# Editing a minibinder against an ASCH domain protein

The binder covers a largely acidic surface of helices and loops on an ASCH domain-containing protein from Alteromonadales.

Target sequence: MKLYRGVSEQVPDGIQDNPYIVLPRQPRNSDQNVHEVADEWFAQDFKIRARSQTIFCSTDIEQAKEYSGDYGYLLEITIPDGKACTLIFSEEVNDFLEIEIDISDTKDEQQITNWLQSKAYQSVHKPDDLPKGFEGEVMLYCEQYEVRNI

Starting binder, 91 residues: MSEEEELEAKLESYRQQLRRILKRLREAKERRGRRSRRRRRREKEEFLDELEEVFEEYKEALKGNPKAYTILIRLYRALKRLINGVFDNDN

Co-folded model of the target and the binder:
Amino acid sequence: MKLYRGVSEQVPDGIQDNPYIVLPRQPRNSDQNVHEVADEWFAQDFKIRARSQTIFCSTDIEQAKEYSGDYGYLLEITIPDGKACTLIFSEEVNDFLEIEIDISDTKDEQQITNWLQSKAYQSVHKPDDLPKGFEGEVMLYCEQYEVRNI
Amino acid sequence: MSEEEELEAKLESYRQQLRRILKRLREAKERRGRRSRRRRRREKEEFLDELEEVFEEYKEALKGNPKAYTILIRLYRALKRLINGVFDNDN
């Protein structure tokens, strides 16, 4: 299973460090409260702060292209041999922003956690272990990943 | 009100419109018993048409801001996939 990521700034081919391990991401496009509640929920259930410390990827190349914009870049993401990773995903969620229209109040922690629970999030430890034919967002937890511009 | 505050308010208005469509979609899904292929196609077209109208209403106001435009597109696509899923491959 291939992983893609759209970016607005050039990333060189080769090994990249996950910058969010040291400096967790803050949301720019998503609701801050949803971000914080979901990040903690993933930390409790998966032991990974999936919203703040992962690389957001997609198995759908068209979805990844949307993130790059008109002048951005499209990356293929792989895990270097011998490096561990965890991939968190839901077969019922294509784009995490769906929560903002699925729940009626983004300030209601109960609605957020109920939504997360209802989506049956899963984790695997290799891209090839992702469900066959899965198309959607994948939250990649790793120390390093490899980039190939396409 | 600043331009940024106006854009944020427009985005929230867009989300509210999409929430109304989604609520009606869930109600339609819940009430769906046996429906002919022709009826399902008609209902799907009605939801898609409404989604397109809402999208076009907000597109011009939001496309000047890359962050807002990205959110507009992502939510449109997400709801379009949900509509298709309700009517195309009912499982």
């Amino acid at each position: 299973m291939k992983l893609y990521r759209g970016v607005s700034e050039q990333v060189p081919d080769g090994i990249q460090d996950n910058p969010y391990i040291v400096l967790p991401r803050q949301p720019r496009n998503s609701d801050q409260n949803v971000h914080e509640v979901a990040d903690e929920w993933f930390a409790q259930d998966f032991k990974i702060r999936a919203r703040s410390q992962t690389i957001f990827c997609s198995t759908d190349i068209e979805q990844a292209k949307e993130y790059s914009g008109d002048y951005g870049y499209l990356l293929e993401i792989t895990i270097p041999d011998g490096k561990a990773c965890t991939l968190i995903f839901s077969e019922e969620v294509n784009d995490f922003l769906e929560i903002e229209i699925d729940i009626s109040d983004t300030k209601d922690e109960q609605q957020i956690t109920n939504w997360l629970q209802s989506k049956a999030y899963q984790s695997v430890h290799k891209p090839d272990d992702l469900p066959k034919g899965f198309e959607g967002e994948v939250m990649l937890y790793c120390e390093q990943y490899e980039v190939r511009n396409i | 009100m600043s331009e940024e505050e106006e854009l944020e308010a427009k985005l929230e208005s867009y989300r509210q419109q999409l929430r109304r469509i989604l609520k009606r979609l869930r109600e339609a899904k819940e009430r769906r018993g046996r429906r002919s292929r022709r009826r399902r196609r008609r209902e799907k077209e009605e939801f898609l048409d409404e989604l397109e109208e809402v999208f076009e209403e907000y597109k011009e106001a939001l496309k000047g801001n890359p962050k807002a435009y990205t959110i507009l597109i992502r939510l449109y696509r997400a709801l379009k996939r949900l509509i298709n899923g309700v009517f195309d491959n009912d499982n």

The binder's first helix lies against target Glu100, Ile101 and Asp102, while its third runs past target Asn29, Glu66, Asp95 and Leu97. All structures and binding changes here are computed predictions, not measurements.

Each candidate edits the baseline, the best design so far. Edited residues belong to the binder, and their contact partners to the target.

## L18Y

Q: Leu18, in the first helix, rests against target Ile101. What does L18Y do to predicted binding?

A: It impairs it. No reliable pose emerges, perhaps because tyrosine is too bulky for this spot.

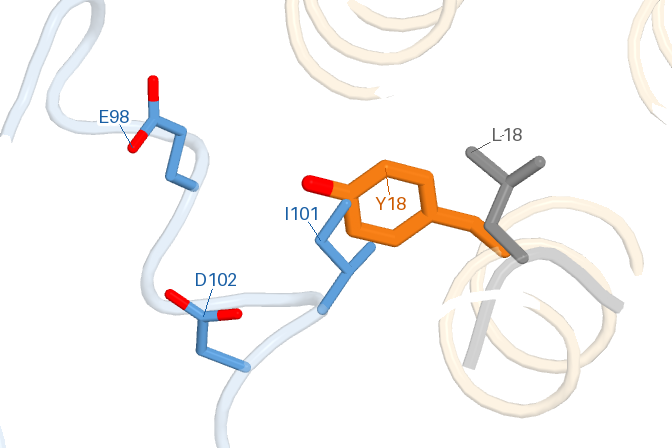
L18Y laid onto the earlier pose, with the old side chain gray, the new one orange, and target Glu98, Ile101 and Asp102 blue. In every panel, a dashed line is a polar contact in that particular model; the discussion ignores those that don't recur across predictions.

## R74Q + L79F

Q: In the third helix, Arg74 lies against target Tyr67, Asp95 and Leu97 and forms salt bridges with Asp95 and Glu137. Leu79 grazes Ile101. Is R74Q + L79F a predicted gain in binding?

A: No, it is a large loss. The model cannot place the binder confidently, and the effects of the two edits cannot be separated.

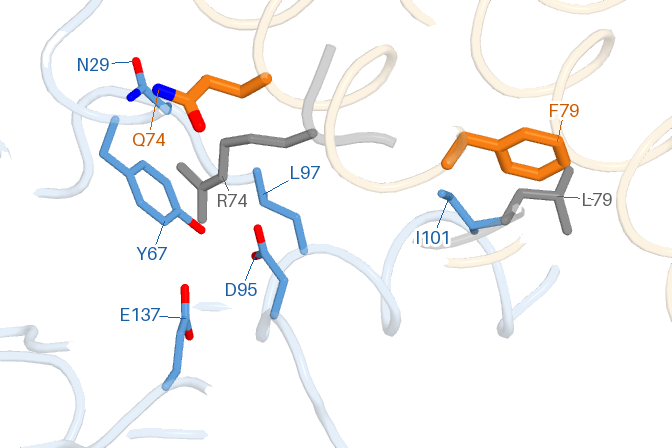
R74Q + L79F near target Tyr67, Asp95, Leu97, Ile101 and Glu137.

## R74A

Q: Alanine removes the charge that Arg74 offers target Asp95 and Glu137. Is R74A good or bad for predicted binding?

A: Neither, so the baseline stays. The pose shifts, Ala74 meets target Asn29, and binder Arg19 moves its hydrogen bond from the backbone of target Glu100 to that of Asp102. The salt bridges of Arg74 appear dispensable if the binder can resettle.

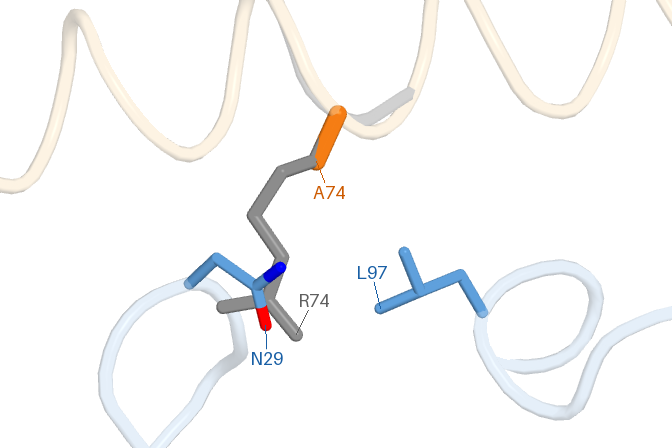
R74A with target Asn29 and Leu97, the old binder laid onto the new pose.

## R77K

Q: Arg77, in the third helix, pairs with target Glu66 and Asp95. Would R77K be expected to bind more weakly than the baseline, or more strongly?

A: Probably neither, and the edit is not kept. Lys77 loses Asp95 but holds the salt bridge to Glu66, which seems sufficient.

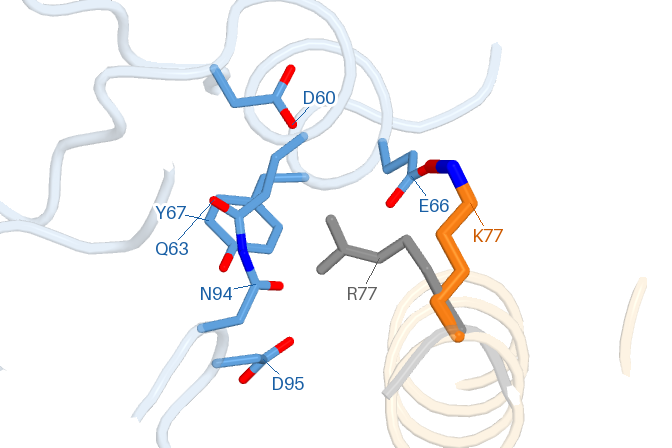
R77K beside target Glu66 and Asp95.

## L79K

Q: Leu79 only brushes target Ile101. In the model, does L79K tighten or loosen the complex?

A: It loosens it, leaving no dependable pose. Leucine may support the binder's own helix packing, a job that suits charged lysine poorly.

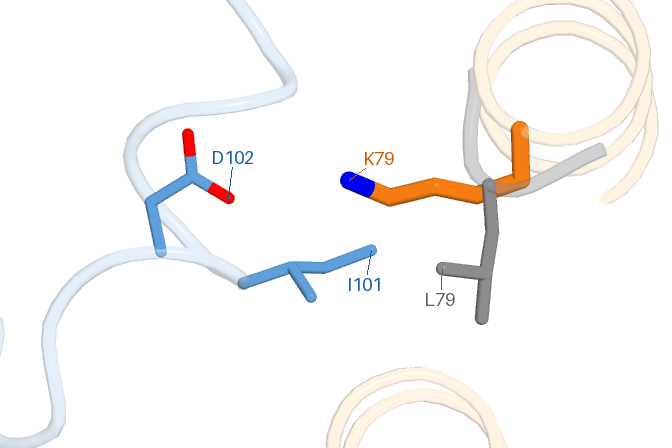
L79K near target Ile101 and Asp102.

## R74F

Q: This edit puts an aromatic ring where Arg74 meets target Tyr67, Asp95, Leu97 and Glu137. How does R74F affect predicted binding?

A: It impairs it severely, and the pose becomes uncertain. Since alanine is tolerated, lost charge alone is an unlikely cause. A larger neutral group may crowd the acidic site without pairing with it, which could also apply to glutamine.

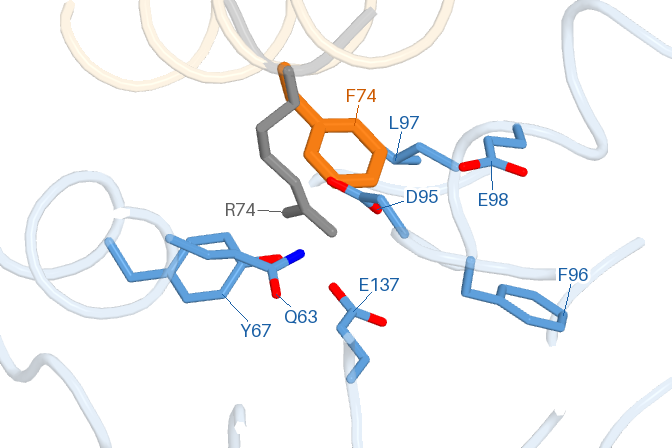
R74F laid onto the earlier pose, among target Tyr67, Asp95, Leu97 and Glu137.

## A78V

Q: Ala78, in the third helix, touches target Glu98. Should A78V count as a predicted gain in binding?

A: Yes, a large one, and it becomes the baseline. In a shifted pose, Val78 sits against target Asp95 and Leu97, probably filling space that alanine leaves empty. Binder Arg19 now leans on target Asp102 and Ser104, and binder Arg26 gains a salt bridge to Glu98, though both arginines give up backbone hydrogen bonds.

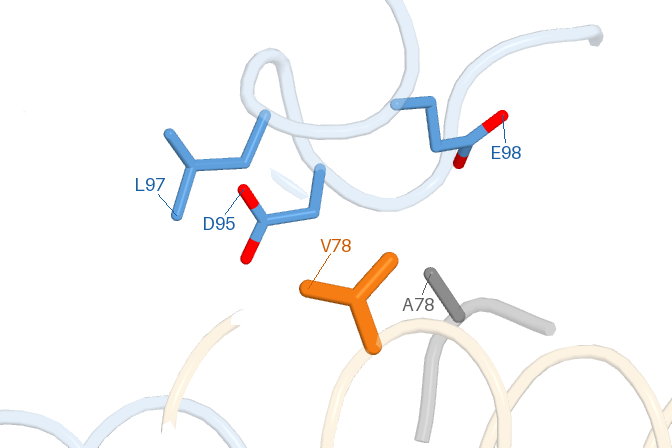
A78V with target Asp95, Leu97 and Glu98.

## R26S + R77K

Q: Arg26, in the first helix, pairs with target Glu98 and Asp102, close to the like-charged Lys119. Arg77 now only skims Glu66. Is R26S + R77K good or bad for modelled binding?

A: Very bad, with no trustworthy pose. Losing the Arg26 salt bridges is the likelier cause, but R77K alone is shown to be neutral only on the earlier baseline, so the blame is uncertain.

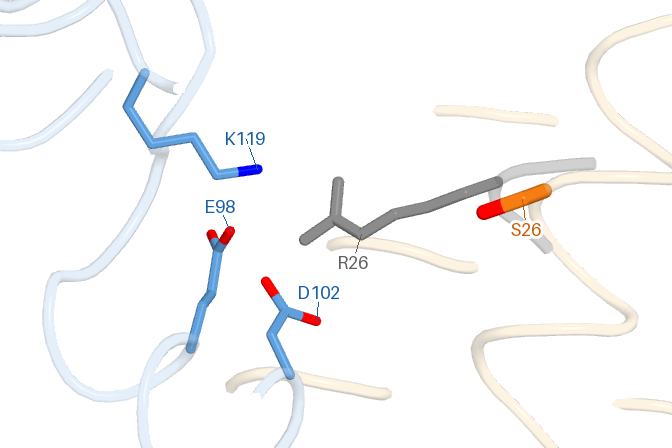
R26S near target Glu98, Asp102 and Lys119.

## I71L

Q: Ile71, in the third helix, makes glancing contact with target Asn29. Is I71L predicted to bind more weakly or more strongly?

A: More strongly, most likely, and it joins A78V in the baseline. Leu71 lightly touches target Asn29, Leu97 and Glu100, while binder Arg74 leaves Asn29. Leucine's shape may fit better, though such faint contacts explain little.

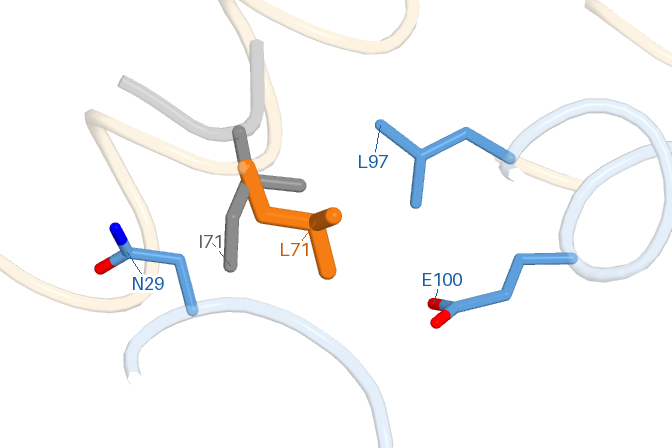
I71L with target Asn29, Leu97 and Glu100.

## R81K

Q: Arg81, in the third helix, lies along target Gln63, forms salt bridges with Glu66 and Asp95, and hydrogen-bonds to Asn94. Does R81K tighten or loosen the modelled complex?

A: It loosens it greatly. Lys81 keeps only the bond to Asn94. Charge alone seems insufficient here, as arginine's broad guanidinium group can span partners that lysine's amine cannot.

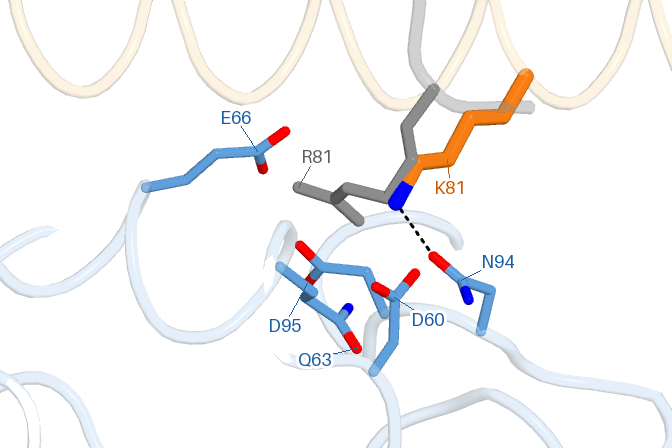
R81K among target Gln63, Glu66, Asn94 and Asp95.

## L82R

Q: Leu82, in the third helix, rests on target Asn94 and Glu98. What is the predicted effect of L82R on binding?

A: It impairs it. Arg82 forms salt bridges with target Glu98 and Asp102, but binder Arg26 loses Glu98 and binder Leu75 loses Ile101. The new pairings may be worth less than the contacts they displace.

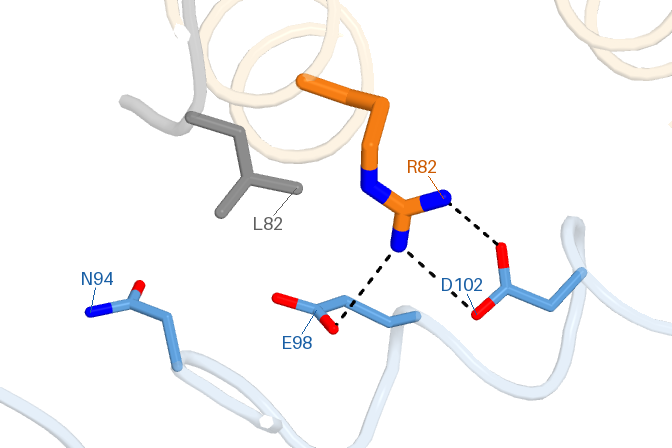
L82R beside target Asn94, Glu98 and Asp102.

## L18I

Q: Leu18 still contacts target Ile101, and isoleucine is its isomer. Is L18I expected to gain binding?

A: No, it loses heavily in the model. Ile18 also contacts Ile101, so the contacts do not explain the drop. Together with L18Y, this suggests that the position depends on leucine's particular shape.

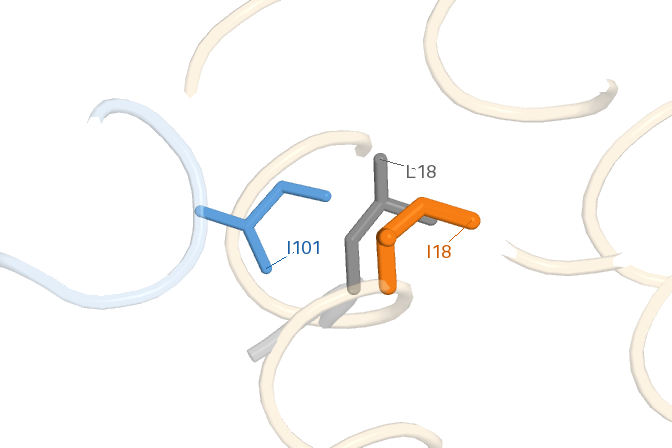
L18I with target Ile101.

## V78F

Q: Val78 sits against target Asp95 and Leu97. Good or bad for predicted binding: V78F?

A: Very bad. Phe78 keeps Asp95 and reaches Glu98 and Ile101, but leaves Leu97, and binder Leu82 loses Glu98. The ring is probably too large for the space that valine fills.

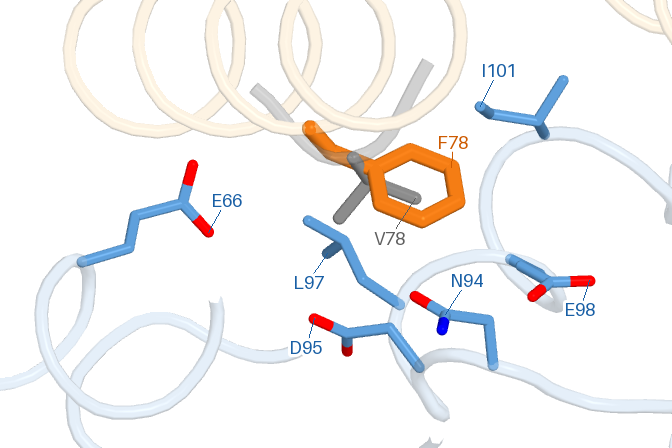
V78F among target Asp95, Leu97, Glu98 and Ile101.

## T70Q + R81S

Q: Thr70, in the third helix, touches target Asn29, while Arg81 engages Gln63, Glu66, Asn94 and Asp95. Would T70Q + R81S make predicted binding weaker or stronger?

A: Much weaker, most likely. The pose shifts, and neither new residue holds a lasting contact. Given R81K, losing the arginine could be explanation enough, although T70Q may contribute.

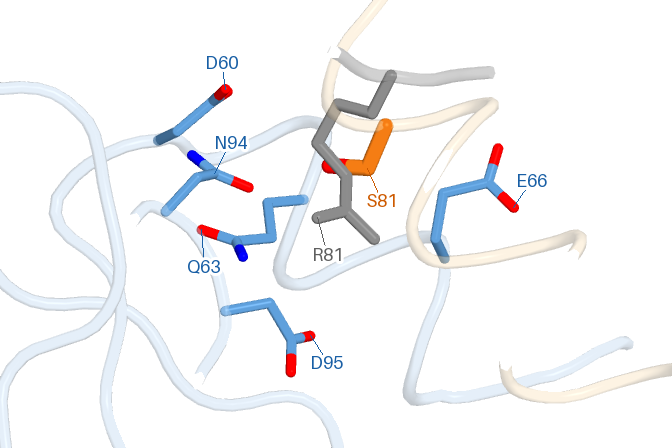
R81S near target Gln63, Glu66, Asn94 and Asp95.

## L71Q

Q: Leu71 brushes target Asn29, Leu97 and Glu100. Does L71Q tighten or loosen the computed complex?

A: It loosens it sharply, and no convincing pose remains. Despite its light contacts, this position seems to need a nonpolar side chain.

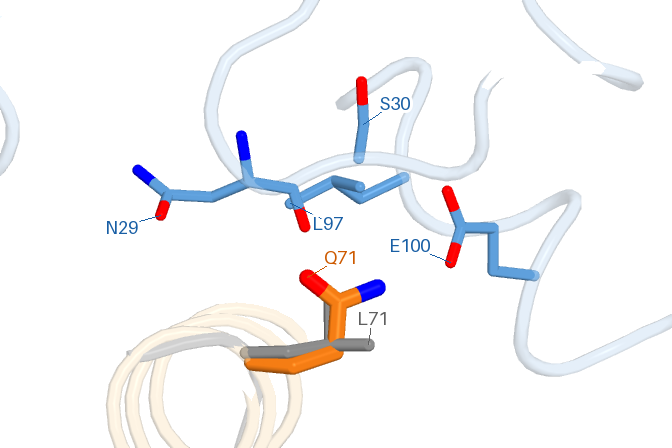
L71Q laid onto the earlier pose, near target Asn29, Leu97 and Glu100.

## L22K + E45K

Q: Leu22, in the first helix, leans on target Ile101. Glu45, in the second, has no stable target contact. What does L22K + E45K do to predicted binding?

A: It improves it, and both edits enter the baseline. Lys22 keeps Ile101 and adds salt bridges to Glu98 and Asp102, suiting lysine's nonpolar stem and charged tip. Binder Arg26 loses target Glu98 but also escapes the like charge of Lys119. Lys45 finds no steady partner, so L22K looks the likelier contributor, but neither edit is tested alone.

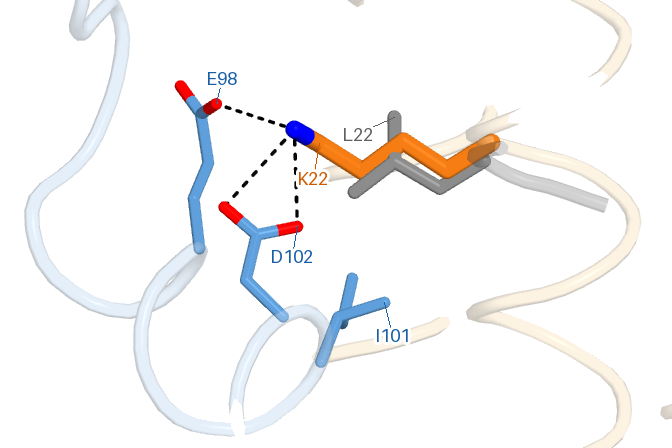
L22K with target Glu98, Ile101 and Asp102.

## T70E

Q: Thr70 rests on target Asn29. Should T70E be considered a predicted gain in binding?

A: No, it is neutral and is not kept. Glu70 retains the contact and adds a hydrogen bond to Asn29, whose benefit may be offset by the cost of shedding water.

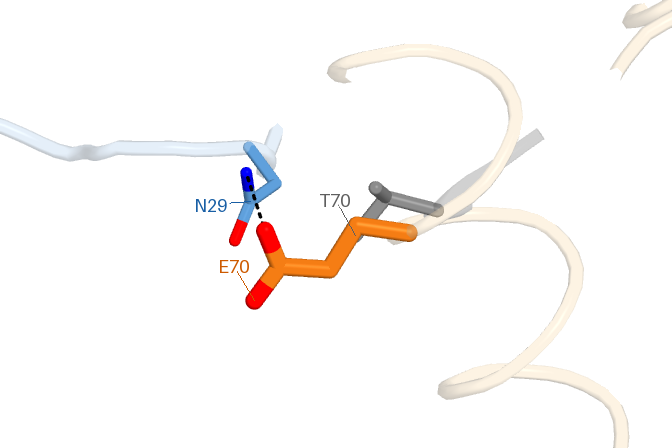
T70E beside target Asn29.

## V78Y + N89K

Q: Val78 contacts target Asp95 and Leu97, and Asn89, in a loop, grazes Glu135. Is V78Y + N89K good or bad for modelled binding?

A: Very bad. Tyr78 moves onto Glu98 and Ile101, hydrogen-bonding to Glu98, and Lys89 pairs with Glu135. However, binder Lys22 no longer lies snugly against target Glu98 and Asp102. As with V78F, an oversized ring is the likely problem, though N89K is not isolated.

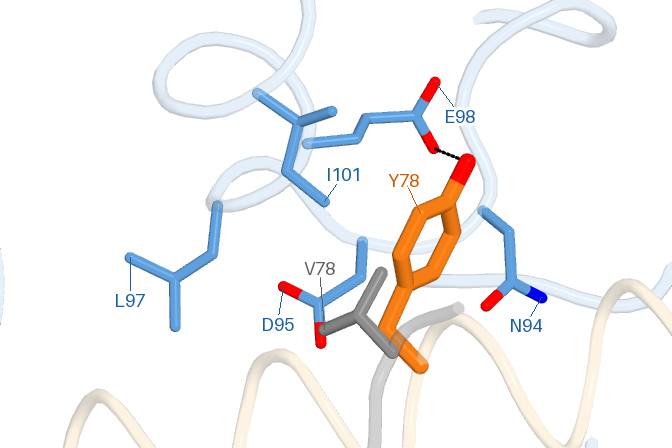
V78Y among target Asp95, Leu97, Glu98 and Ile101.

## A78V + I71L + L22K + E45K

The best design carries these four edits and is predicted to bind far better than the starting binder.

Final sequence: MSEEEELEAKLESYRQQLRRIKKRLREAKERRGRRSRRRRRREKKEFLDELEEVFEEYKEALKGNPKAYTLLIRLYRVLKRLINGVFDNDN

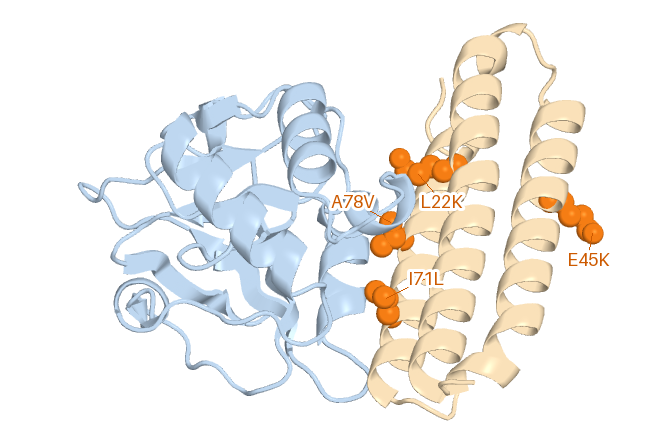
The final complex, with the target pale blue, the binder pale orange, and side chains that differ from the start as orange spheres.

The predictions favor closely fitted aliphatic side chains around target Leu97 and Ile101. Binder Leu18 and Leu75 cover Ile101, Leu75 and Val78 cover Leu97, and Leu71 sits at the edge. Valine does better at position 78 than alanine or a ring, and leucine does better than isoleucine at 18 and 71.

Around that patch, they favor well-placed positive charges. Binder Arg81 spans target Glu66, Asn94 and Asp95, binder Lys22 pairs with target Glu98 and Asp102, and binder Arg19 bonds to the target backbone at Ile101 and Ile103. Binder Arg26 is probably worth keeping, while positions 70, 74 and 77 each tolerate at least one replacement.

They disfavor aromatic rings at binder positions 18, 74 and 78, lysine at 81, and polar or charged replacements for the leucines at 71, 79 and 82, even when the replacement brings new salt bridges.